# Side-chain replacements in a minibinder against a HicB-like antitoxin protein

The target was the HicB-like antitoxin of toxin-antitoxin system domain-containing protein.

Target sequence: MNKLFYPAVFHKAEEGGFWISFPDFPECLTEGDDMQEAYEMAVEALGLVLTGRAEEKEEIPKPTEVDQITVDNGVLVIVEFDMMEYQRKHNSRAVKKTLSIPEWLNDAAIKAGVNFSQVLQEALMEKVK

Starting binder sequence: SKEERIKRRSKRLIGILELYAEEIIKKYKKSGSEEDLKMIARIIRMITWFVETSKEKIKEIAQ

Structure prediction before any mutation:
């Protein structure tokens, strides 16, 4: 299970909507016109920050405990991040793998019109759940 | 309009991030610390994201 949970503060804007900050990531700011957009933007911004820090092998802080966060004019929202979902949504880069399979199986699969890449991906997704 | 709202939102957030970057740059000039350089890079990555995200949303509206 590769889900992470970080607190975000959804600050009410005077004009309506929210601007969002993350106590654990000072650079992670965003906003939305309503709660749904604000949450969607918060997930995207958090994903950008987490993947960027991970790519550069930087430390990722542990989530600040919710009882240490003060919210004046807004709400505290726990934002869920799933690296696999984020990668699925944002990463289309393919890698090549060289594999060996029995010739009889290869021939049968070709006759059946099997998409080898698709079948492999589906099987791998099941195993990494 | 939705397009005008997207442009205004991105510009506002970019402005906040630019001010933050300026603060960290001042800190870096005194400290020379690698951590300050990392934060500057993180802010630039966020700004780039806002620019690209704005363009995509505006393109979708124009369809």
């Amino acid at each position: 299970m590769n889900k992470l949970f970080y607190p975000a503060v959804f600050h009410k804007a005077e004009e309506g909507g929210f601007w969002i900050s993350f106590p654990d990531f000072p650079e992670c700011l965003t906003e939305g016109d309503d709660m749904q957009e604000a949450y969607e933007m918060a997930v995207e911004a958090l994903g950008l920050v987490l993947t960027g820090r991970a790519e550069e092998k930087e430390e990722i802080p542990k989530p600040t405990e919710v009882d240490q966060i003060t919210v004046d004019n807004g709400v505290l929202v726990i934002v869920e991040f799933d690296m696999m979902e984020y990668q699925r949504k944002h990463n289309s880069r393919a890698v090549k793998k060289t594999l060996s399979i029995p010739e009889w199986l290869n021939d049968a699969a070709i006759k059946a019109g099997v998409n080898f890449s698709q079948v492999l991906q589906e099987a791998l997704m099941e195993k990494v759940k | 309009s939705k397009e005008e709202r997207i442009k205004r939102r991105s510009k506002r957030l970019i402005g906040i991030l630019e001010l933050y970057a300026e603060e960290i740059i001042k800190k870096y000039k005194k400290s020379g610390s690698e951590e300050d350089l990392k934060m500057i890079a993180r802010i630039i990555r966020m700004i780039t994201w806002f620019v690209e995200t704005s363009k995509e949303k505006i393109k979708e509206i124009a369809q």

All structures and binding effects described here were computed, and none was measured in an experiment.

## Binder positions facing target Glu31 and Glu27

The first mutant, R12N, replaced an arginine in binder helix 1 that formed a salt bridge with target Glu31. Predicted affinity showed no real departure from the starting design, which remained the running best. Asn12 made no lasting contact, while binder Arg9 gained a hydrogen bond to the target's Gly32 backbone and binder Arg45 reached target Leu48. The bridge appeared dispensable.

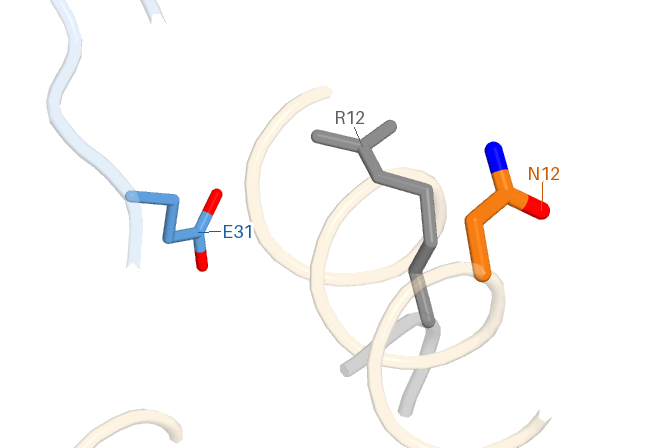
R12N beside target Glu31, with the old side chain in gray, the new one in orange and the target in blue. In every panel, a dashed line is a polar contact in that particular model; a bond that most other predictions lack is treated as absent in the text.

R42K changed a helix 2 arginine that lay against target Glu27 and Arg53 and paired with Glu58. In the model, the variant looked like neither a better nor a worse binder than the running best, and it was not kept. Lys42 preserved both the Glu58 salt bridge and the positive charge near target Arg53, probably leaving attraction and repulsion in a similar balance.

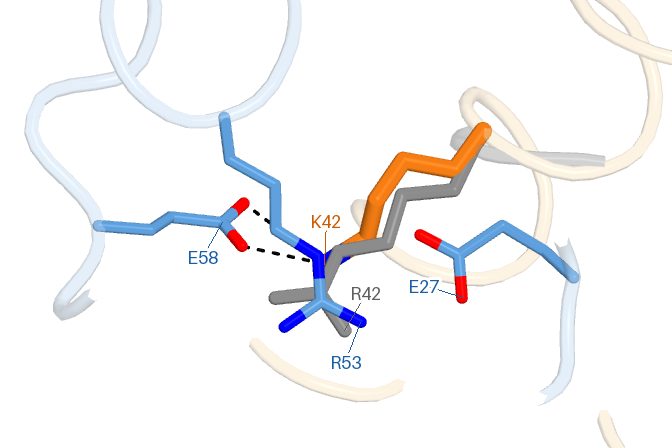
R42K with target Glu27, Arg53 and Glu58.

I16V+L17V+R42M+F50Y altered the same arginine, two helix 1 residues beside target Leu29, and helix 2's Phe50, which rested on target Thr30. The computed verdict was reduced binding, and the set was dropped. Met42 gave up the salt bridge and met target Val49 and Gly52. Val16 settled against target Leu29 as Val17 lost contact, and Tyr50 touched target Glu31. The losses at positions 17 and 42 may have outweighed the gains, though no replacement was isolated.

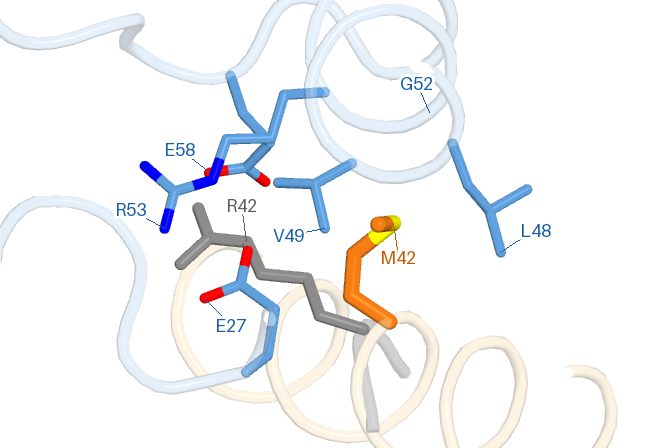
R42M with target Glu27, Val49, Gly52, Arg53 and Glu58.

A41V enlarged a helix 2 alanine that had no stable contact with the target. Expected affinity stayed level with the running best, so alanine was retained. Val41 did not engage the target either, which probably explained the indifference.

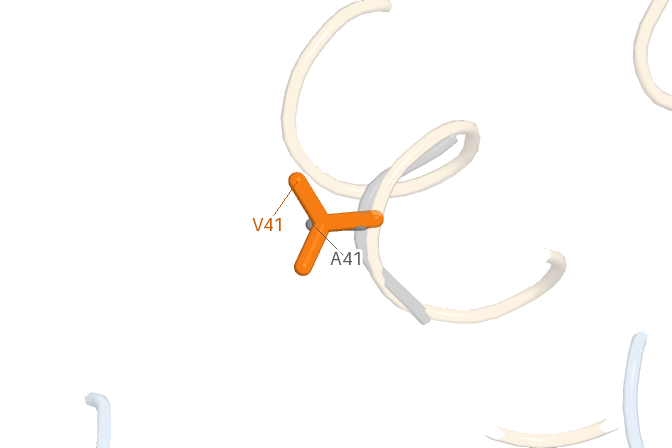
A41V, with no target residue near enough to be drawn.

R42H again replaced the binder arginine that bridged to target Glu58 beside Glu27 and Arg53. The variant looked like a far better binder in the prediction and became the running best. His42 fitted among target Glu27, Gly52, Arg53, Glu56 and Glu58, hydrogen bonding to Glu58. On helix 1, Arg8 reached target Glu15, while Arg9 touched target Ala13 and formed a backbone hydrogen bond with Glu15. A compact, mostly neutral ring plausibly kept a polar link to Glu58 without repelling target Arg53 as arginine or lysine would.

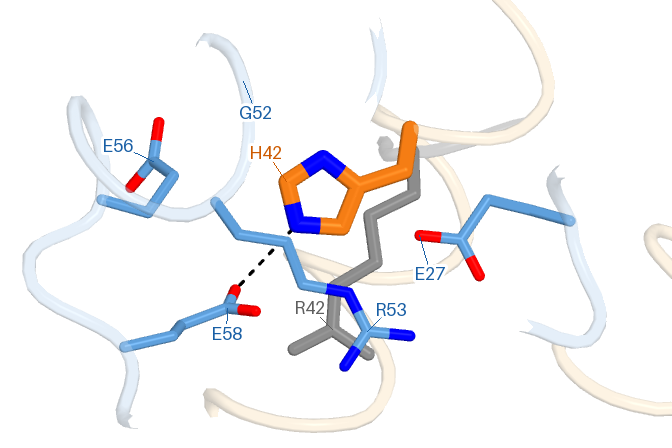
R42H with target Glu27, Gly52, Arg53, Glu56 and Glu58.

## The target's strands and the neighboring helix

R9G+R12N+L13M+Y20T reworked helix 1. Binder Arg9 had bridged to target Glu31 and Asp33, and Arg12 to target Glu15. Binder Leu13 had covered target Trp19 and Leu29 through Glu31, and Tyr20 had touched target Pro26. Predicted affinity declined steeply from the running best, and the mutant was discarded. It could not be placed reliably on the target, so its contacts were unknown. Gly9 was a reasonable suspect, since glycine removes the charge and tends to destabilize helices, whereas R12N alone had been tolerated earlier.

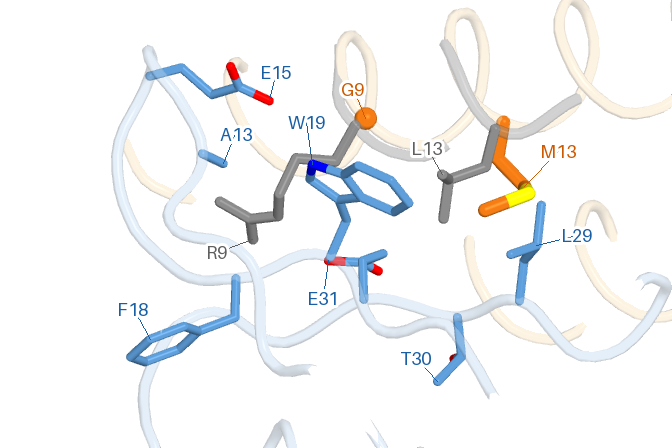
R9G and L13M, overlaid on the earlier design's pose, with target Glu15, Trp19, Leu29, Thr30 and Glu31.

L13Q+H42K+T53Y+K57M changed binder Leu13 on the target's strands, His42 beside target Glu58, and two residues late in helix 2. Of those, Thr53 had grazed target Met41, while Lys57 had touched it and bridged to target Glu31 and Glu37. The modelled verdict was greatly reduced binding, and nothing was carried forward. Gln13 hydrogen bonded to the target's Glu31 backbone and Tyr53 leaned on target Met41, but Met57 lost contact and Lys42 put positive charge back near target Arg53. Undoing the histidine's benefit and losing the lysine's bridges probably both contributed.

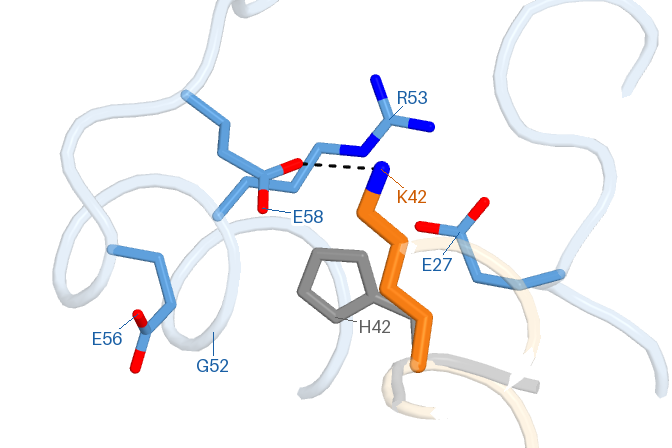
H42K with target Glu27, Gly52, Arg53, Glu56 and Glu58.

M46I replaced a helix 2 methionine nestled against target Glu27, Leu48 and Val49. Computed affinity declined from the running best, so methionine stayed. Ile46 touched the same residues, although binder Leu13 lost target Leu29. The contacts did not clearly explain the result; a stiff, beta-branched side chain may have fitted less well than a flexible one.

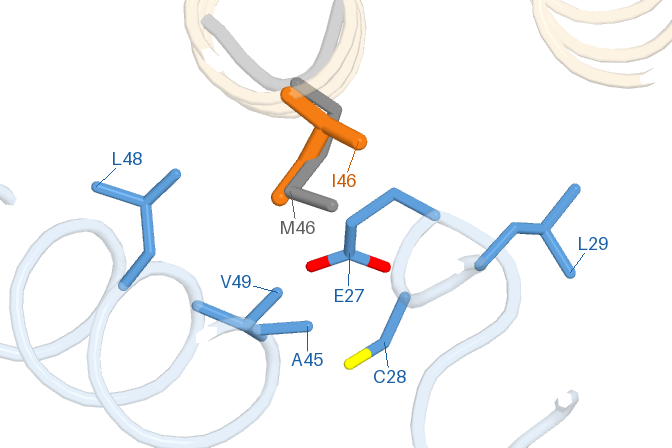
M46I with target Glu27, Leu29, Leu48 and Val49.

I16D put an acid in place of a helix 1 isoleucine that rested on target Leu29. The variant looked neither stronger nor weaker than the running best in predicted binding and was not adopted. Asp16 only brushed Leu29, and binder Phe50 picked up target Glu31. The hydrophobic contact at position 16 seemed to contribute little.

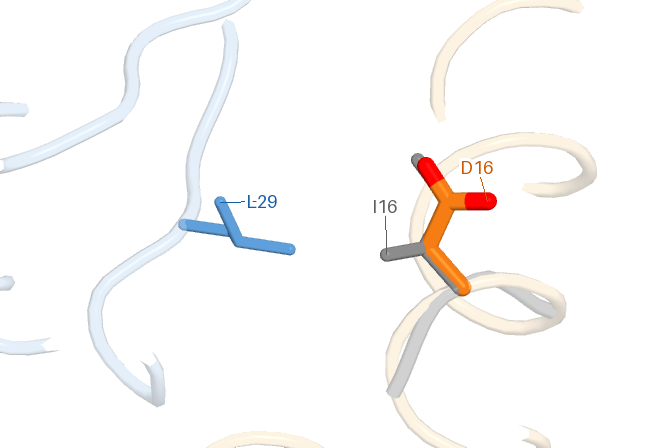
I16D with target Leu29.

## The acidic patch around target Glu15, Glu31, Asp33 and Glu37

K2R+R9D+S10D+L17A replaced binder Arg9, with its bridges to target Glu31 and Asp33, and three other helix 1 residues. Lys2 had touched target Asp33, Ser10 had skimmed target Glu31, and Leu17 had lain against target Glu27 and Leu29. The predicted verdict was much weaker binding than the running best, and the set was rejected. Arg2 bridged to target Asp33, but Asp9 faced target Glu15, Glu31 and Asp33, with Asp10 also near Glu31. Ala17 scarcely reached target Leu29. Repulsion between acids was the likeliest cause, perhaps compounded by lost packing.

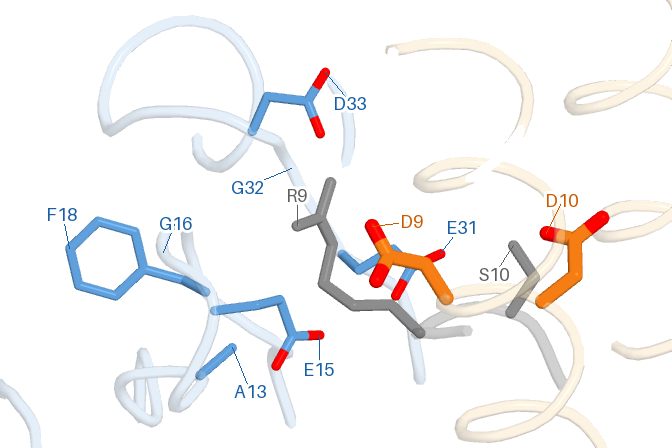
R9D and S10D with target Glu15, Glu31 and Asp33.

K57W exchanged the helix 2 lysine that paired with target Glu31 and Glu37 and lay along Met41. Modelled affinity fell far below the running best, so lysine was kept. Trp57 found no steady partner, binder Arg9 lost its backbone hydrogen bond with target Glu15, and binder Leu13 left target Leu29. This single replacement suggested that the site needed a flexible positive side chain, for which aromatic bulk was no substitute.

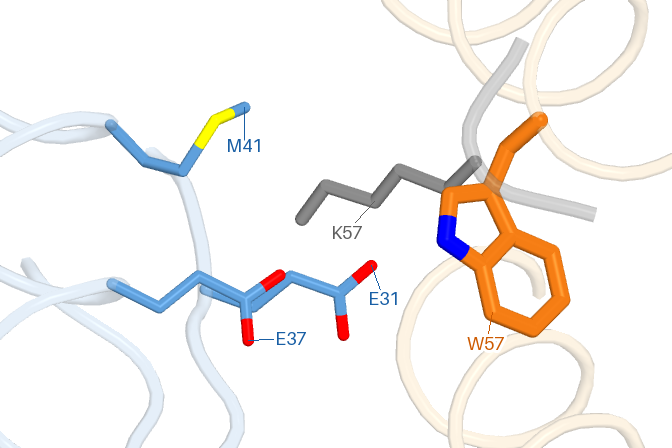
K57W with target Glu31, Glu37 and Met41.

R12H changed the helix 1 arginine that, in the running best, bridged to target Glu15. The variant looked like an equivalent binder in the model and was not taken forward. His12 lay against target Trp19 instead. As with asparagine, the result suggested that this position did not need a salt bridge.

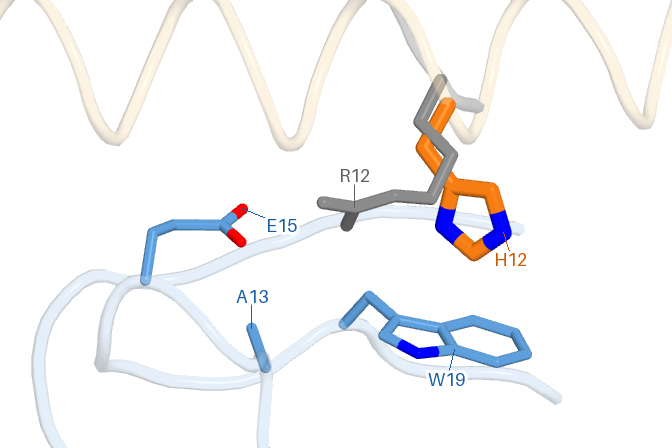
R12H with target Ala13, Glu15 and Trp19.

## The start of helix 1 and the hydrophobic face of helix 2

K2R+R8K+I43R+W49L spanned both binder helices. Lys2, Arg8 and Ile43 had touched target Asp33, Glu15 and, faintly, Glu27, respectively, while Trp49 had spread across target Thr30, Met41, Glu44, Ala45 and Leu48. The computed verdict was sharply reduced binding, and the running best stood. Arg2 bridged to target Asp33 and Lys8 kept target Glu15, but Leu49 made no lasting contact. Arg43 paired with target Glu27 and Glu58 while approaching the like-charged Arg53, and binder Lys38 lost target Glu56 and Glu58. The new bridges apparently could not offset these disturbances and the missing indole ring.

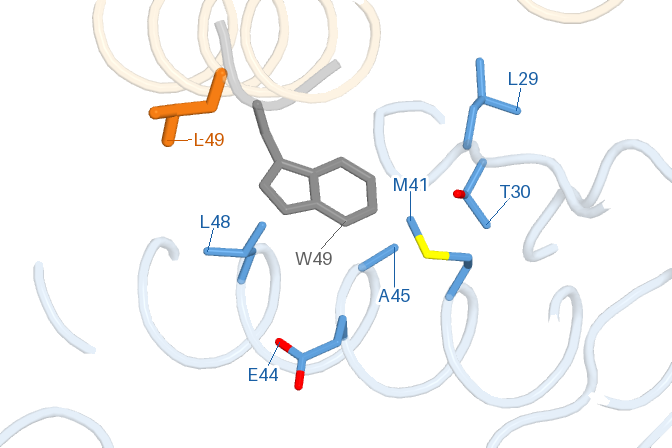
W49L with target Thr30, Met41, Glu44, Ala45 and Leu48.

R5Q+R9N+Y20V+R45K replaced the helix 1 arginines that bridged to target Asp33, the tyrosine on target Pro26, and helix 2's Arg45, which touched target Leu48 and paired with Glu55. Expected affinity dropped far below the running best, and the mutant was set aside. Gln5 and Val20 made only glancing contacts, and Asn9 touched target Glu31 without the arginine's bridges or hydrogen bonds. Lys45 kept the Glu55 bridge. Shorter, neutral amides probably served the acidic patch poorly, though their effect was not isolated.

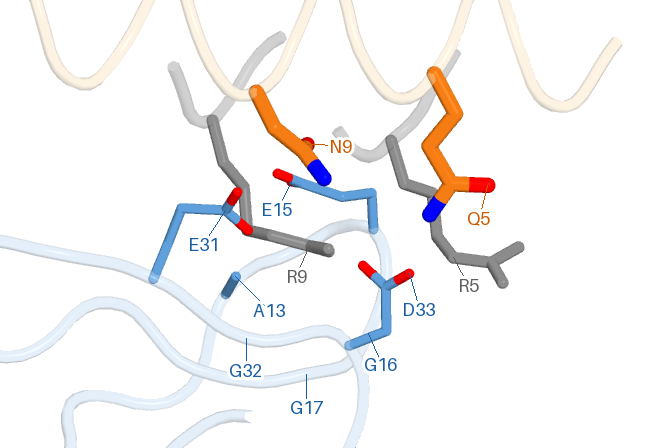
R9N and R5Q with target Glu15, Gly16, Glu31 and Asp33.

K2R+R8V+L13V+T53I changed binder Lys2 beside target Asp33, Arg8 beside target Glu15, Leu13 over the target's strands and Thr53 at the edge of target Met41. The variant looked like a better binder in the prediction and became the running best. Arg2 bridged to target Asp33 and Glu37, Val8 kept target Glu15, Val13 rested on target Leu29 and Thr30, and Ile53 still only grazed target Met41. Binder Arg9 gained packing against target Gly17, Phe18 and Asp33 but lost its backbone hydrogen bond with Glu15, and binder Met46 left target Glu27 and Val49. A closer fit of helix 1 to the acidic patch may have helped, but no single replacement could be credited.

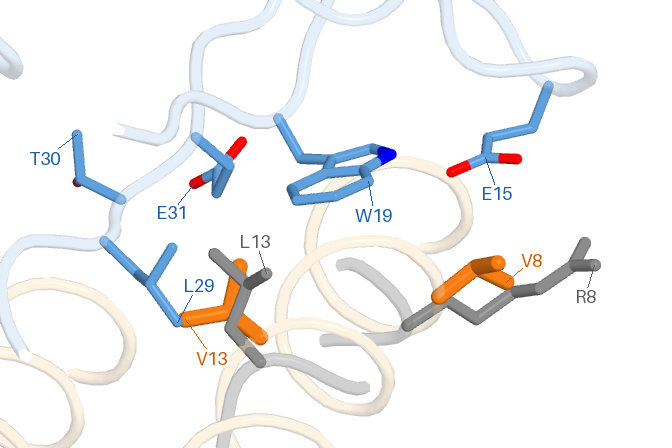
L13V and R8V with target Glu15, Trp19, Leu29, Thr30 and Glu31.

## The surface from target Pro26 to Leu48

Y20F removed the hydroxyl from the helix 1 tyrosine resting on target Pro26. The modelled verdict was essentially unchanged binding, so the running best kept tyrosine. Phe20 held Pro26 and also touched target Glu27, suggesting that the ring sufficed for this contact.

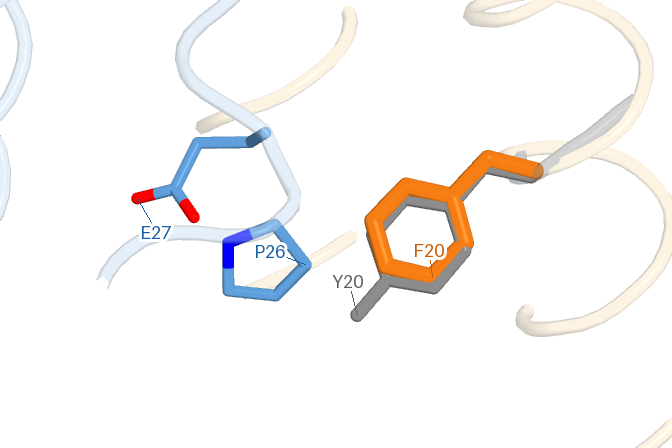
Y20F with target Pro26 and Glu27.

R9E+L17V+R45Y+K57V replaced binder Arg9 and Lys57, both bridged to the target's acidic patch, along with Arg45, paired with target Glu55, and Leu17, which touched target Glu27 and Leu29. Predicted affinity showed a large decline from the running best, and the set was dropped. No dependable bound arrangement emerged from which to read contacts. Stripping positive charges and adding a negative one probably undermined attraction to this acidic surface.

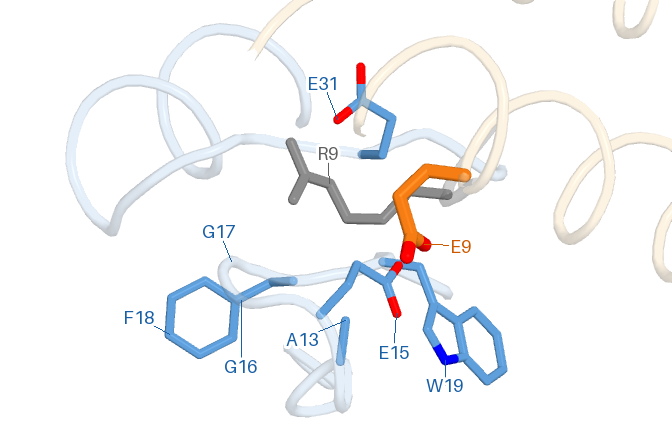
R9E, overlaid on the earlier design's pose, with target Ala13, Glu15, Gly16, Phe18 and Glu31.

R5Q+V13M+M46Y+W49I changed binder Arg5, paired with target Asp33, and Val13, on target Leu29 and Thr30. It also changed binder Met46 and Trp49, which both lay against target Ala45 and Leu48. The variant looked like a far worse binder than the running best in the model and was not kept. Met13 added target Trp19, while Gln5 and Tyr46 hydrogen bonded to the target backbone at Glu15 and Leu29, respectively. However, Gln5 lacked the salt bridge, and Ile49 retained only target Leu48. As with Leu49, losing the broad ring was a plausible cause, although neither replacement was tested alone.

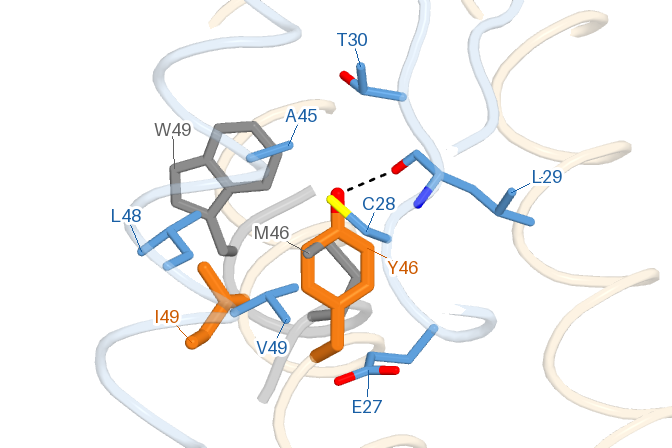
M46Y and W49I with target Glu27, Leu29, Thr30, Ala45, Leu48 and Val49.

## The whole interface

The best design overall carried K2R+R8V+L13V+R42H+T53I. It was predicted to bind far better than the starting design, and its interface was modelled with confidence.

Final binder sequence: SREERIKVRSKRVIGILELYAEEIIKKYKKSGSEEDLKMIAHIIRMITWFVEISKEKIKEIAQ

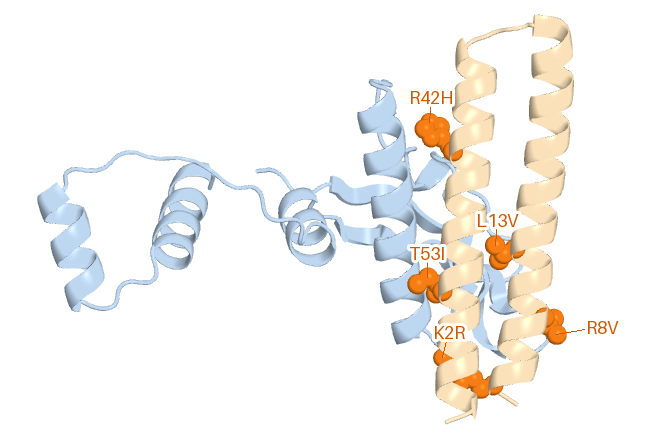
The final complex, with the target in pale blue, the binder in pale orange and the side chains that differ from the start as orange spheres.

The predictions favored long, positive side chains facing target Glu15, Glu31, Asp33 and Glu37, supplied chiefly by binder Arg2, Arg5, Arg9 and Lys57. The evidence was most direct for Lys57. Every mutant lacking Arg9 or Arg5 also fared far worse, though always with other replacements present. Beside target Arg53 and Glu58, by contrast, binder position 42 favored histidine, a mostly neutral ring able to hydrogen bond, over arginine or lysine.

Between these polar sites, the predictions favored hydrophobic packing: flexible binder Met46 and, on less direct evidence, broad Trp49 against target Ala45 and Leu48, with binder Val13 and Leu17 over target Leu29. Binder positions 12, 16 and 41 tolerated the single replacements tried, and position 20 accepted either tyrosine or phenylalanine. The predictions argued against acids or short neutral residues at binder position 9, hydrophobic residues at 57, positive charge at 42, isoleucine at 46 and smaller aliphatic side chains at 49.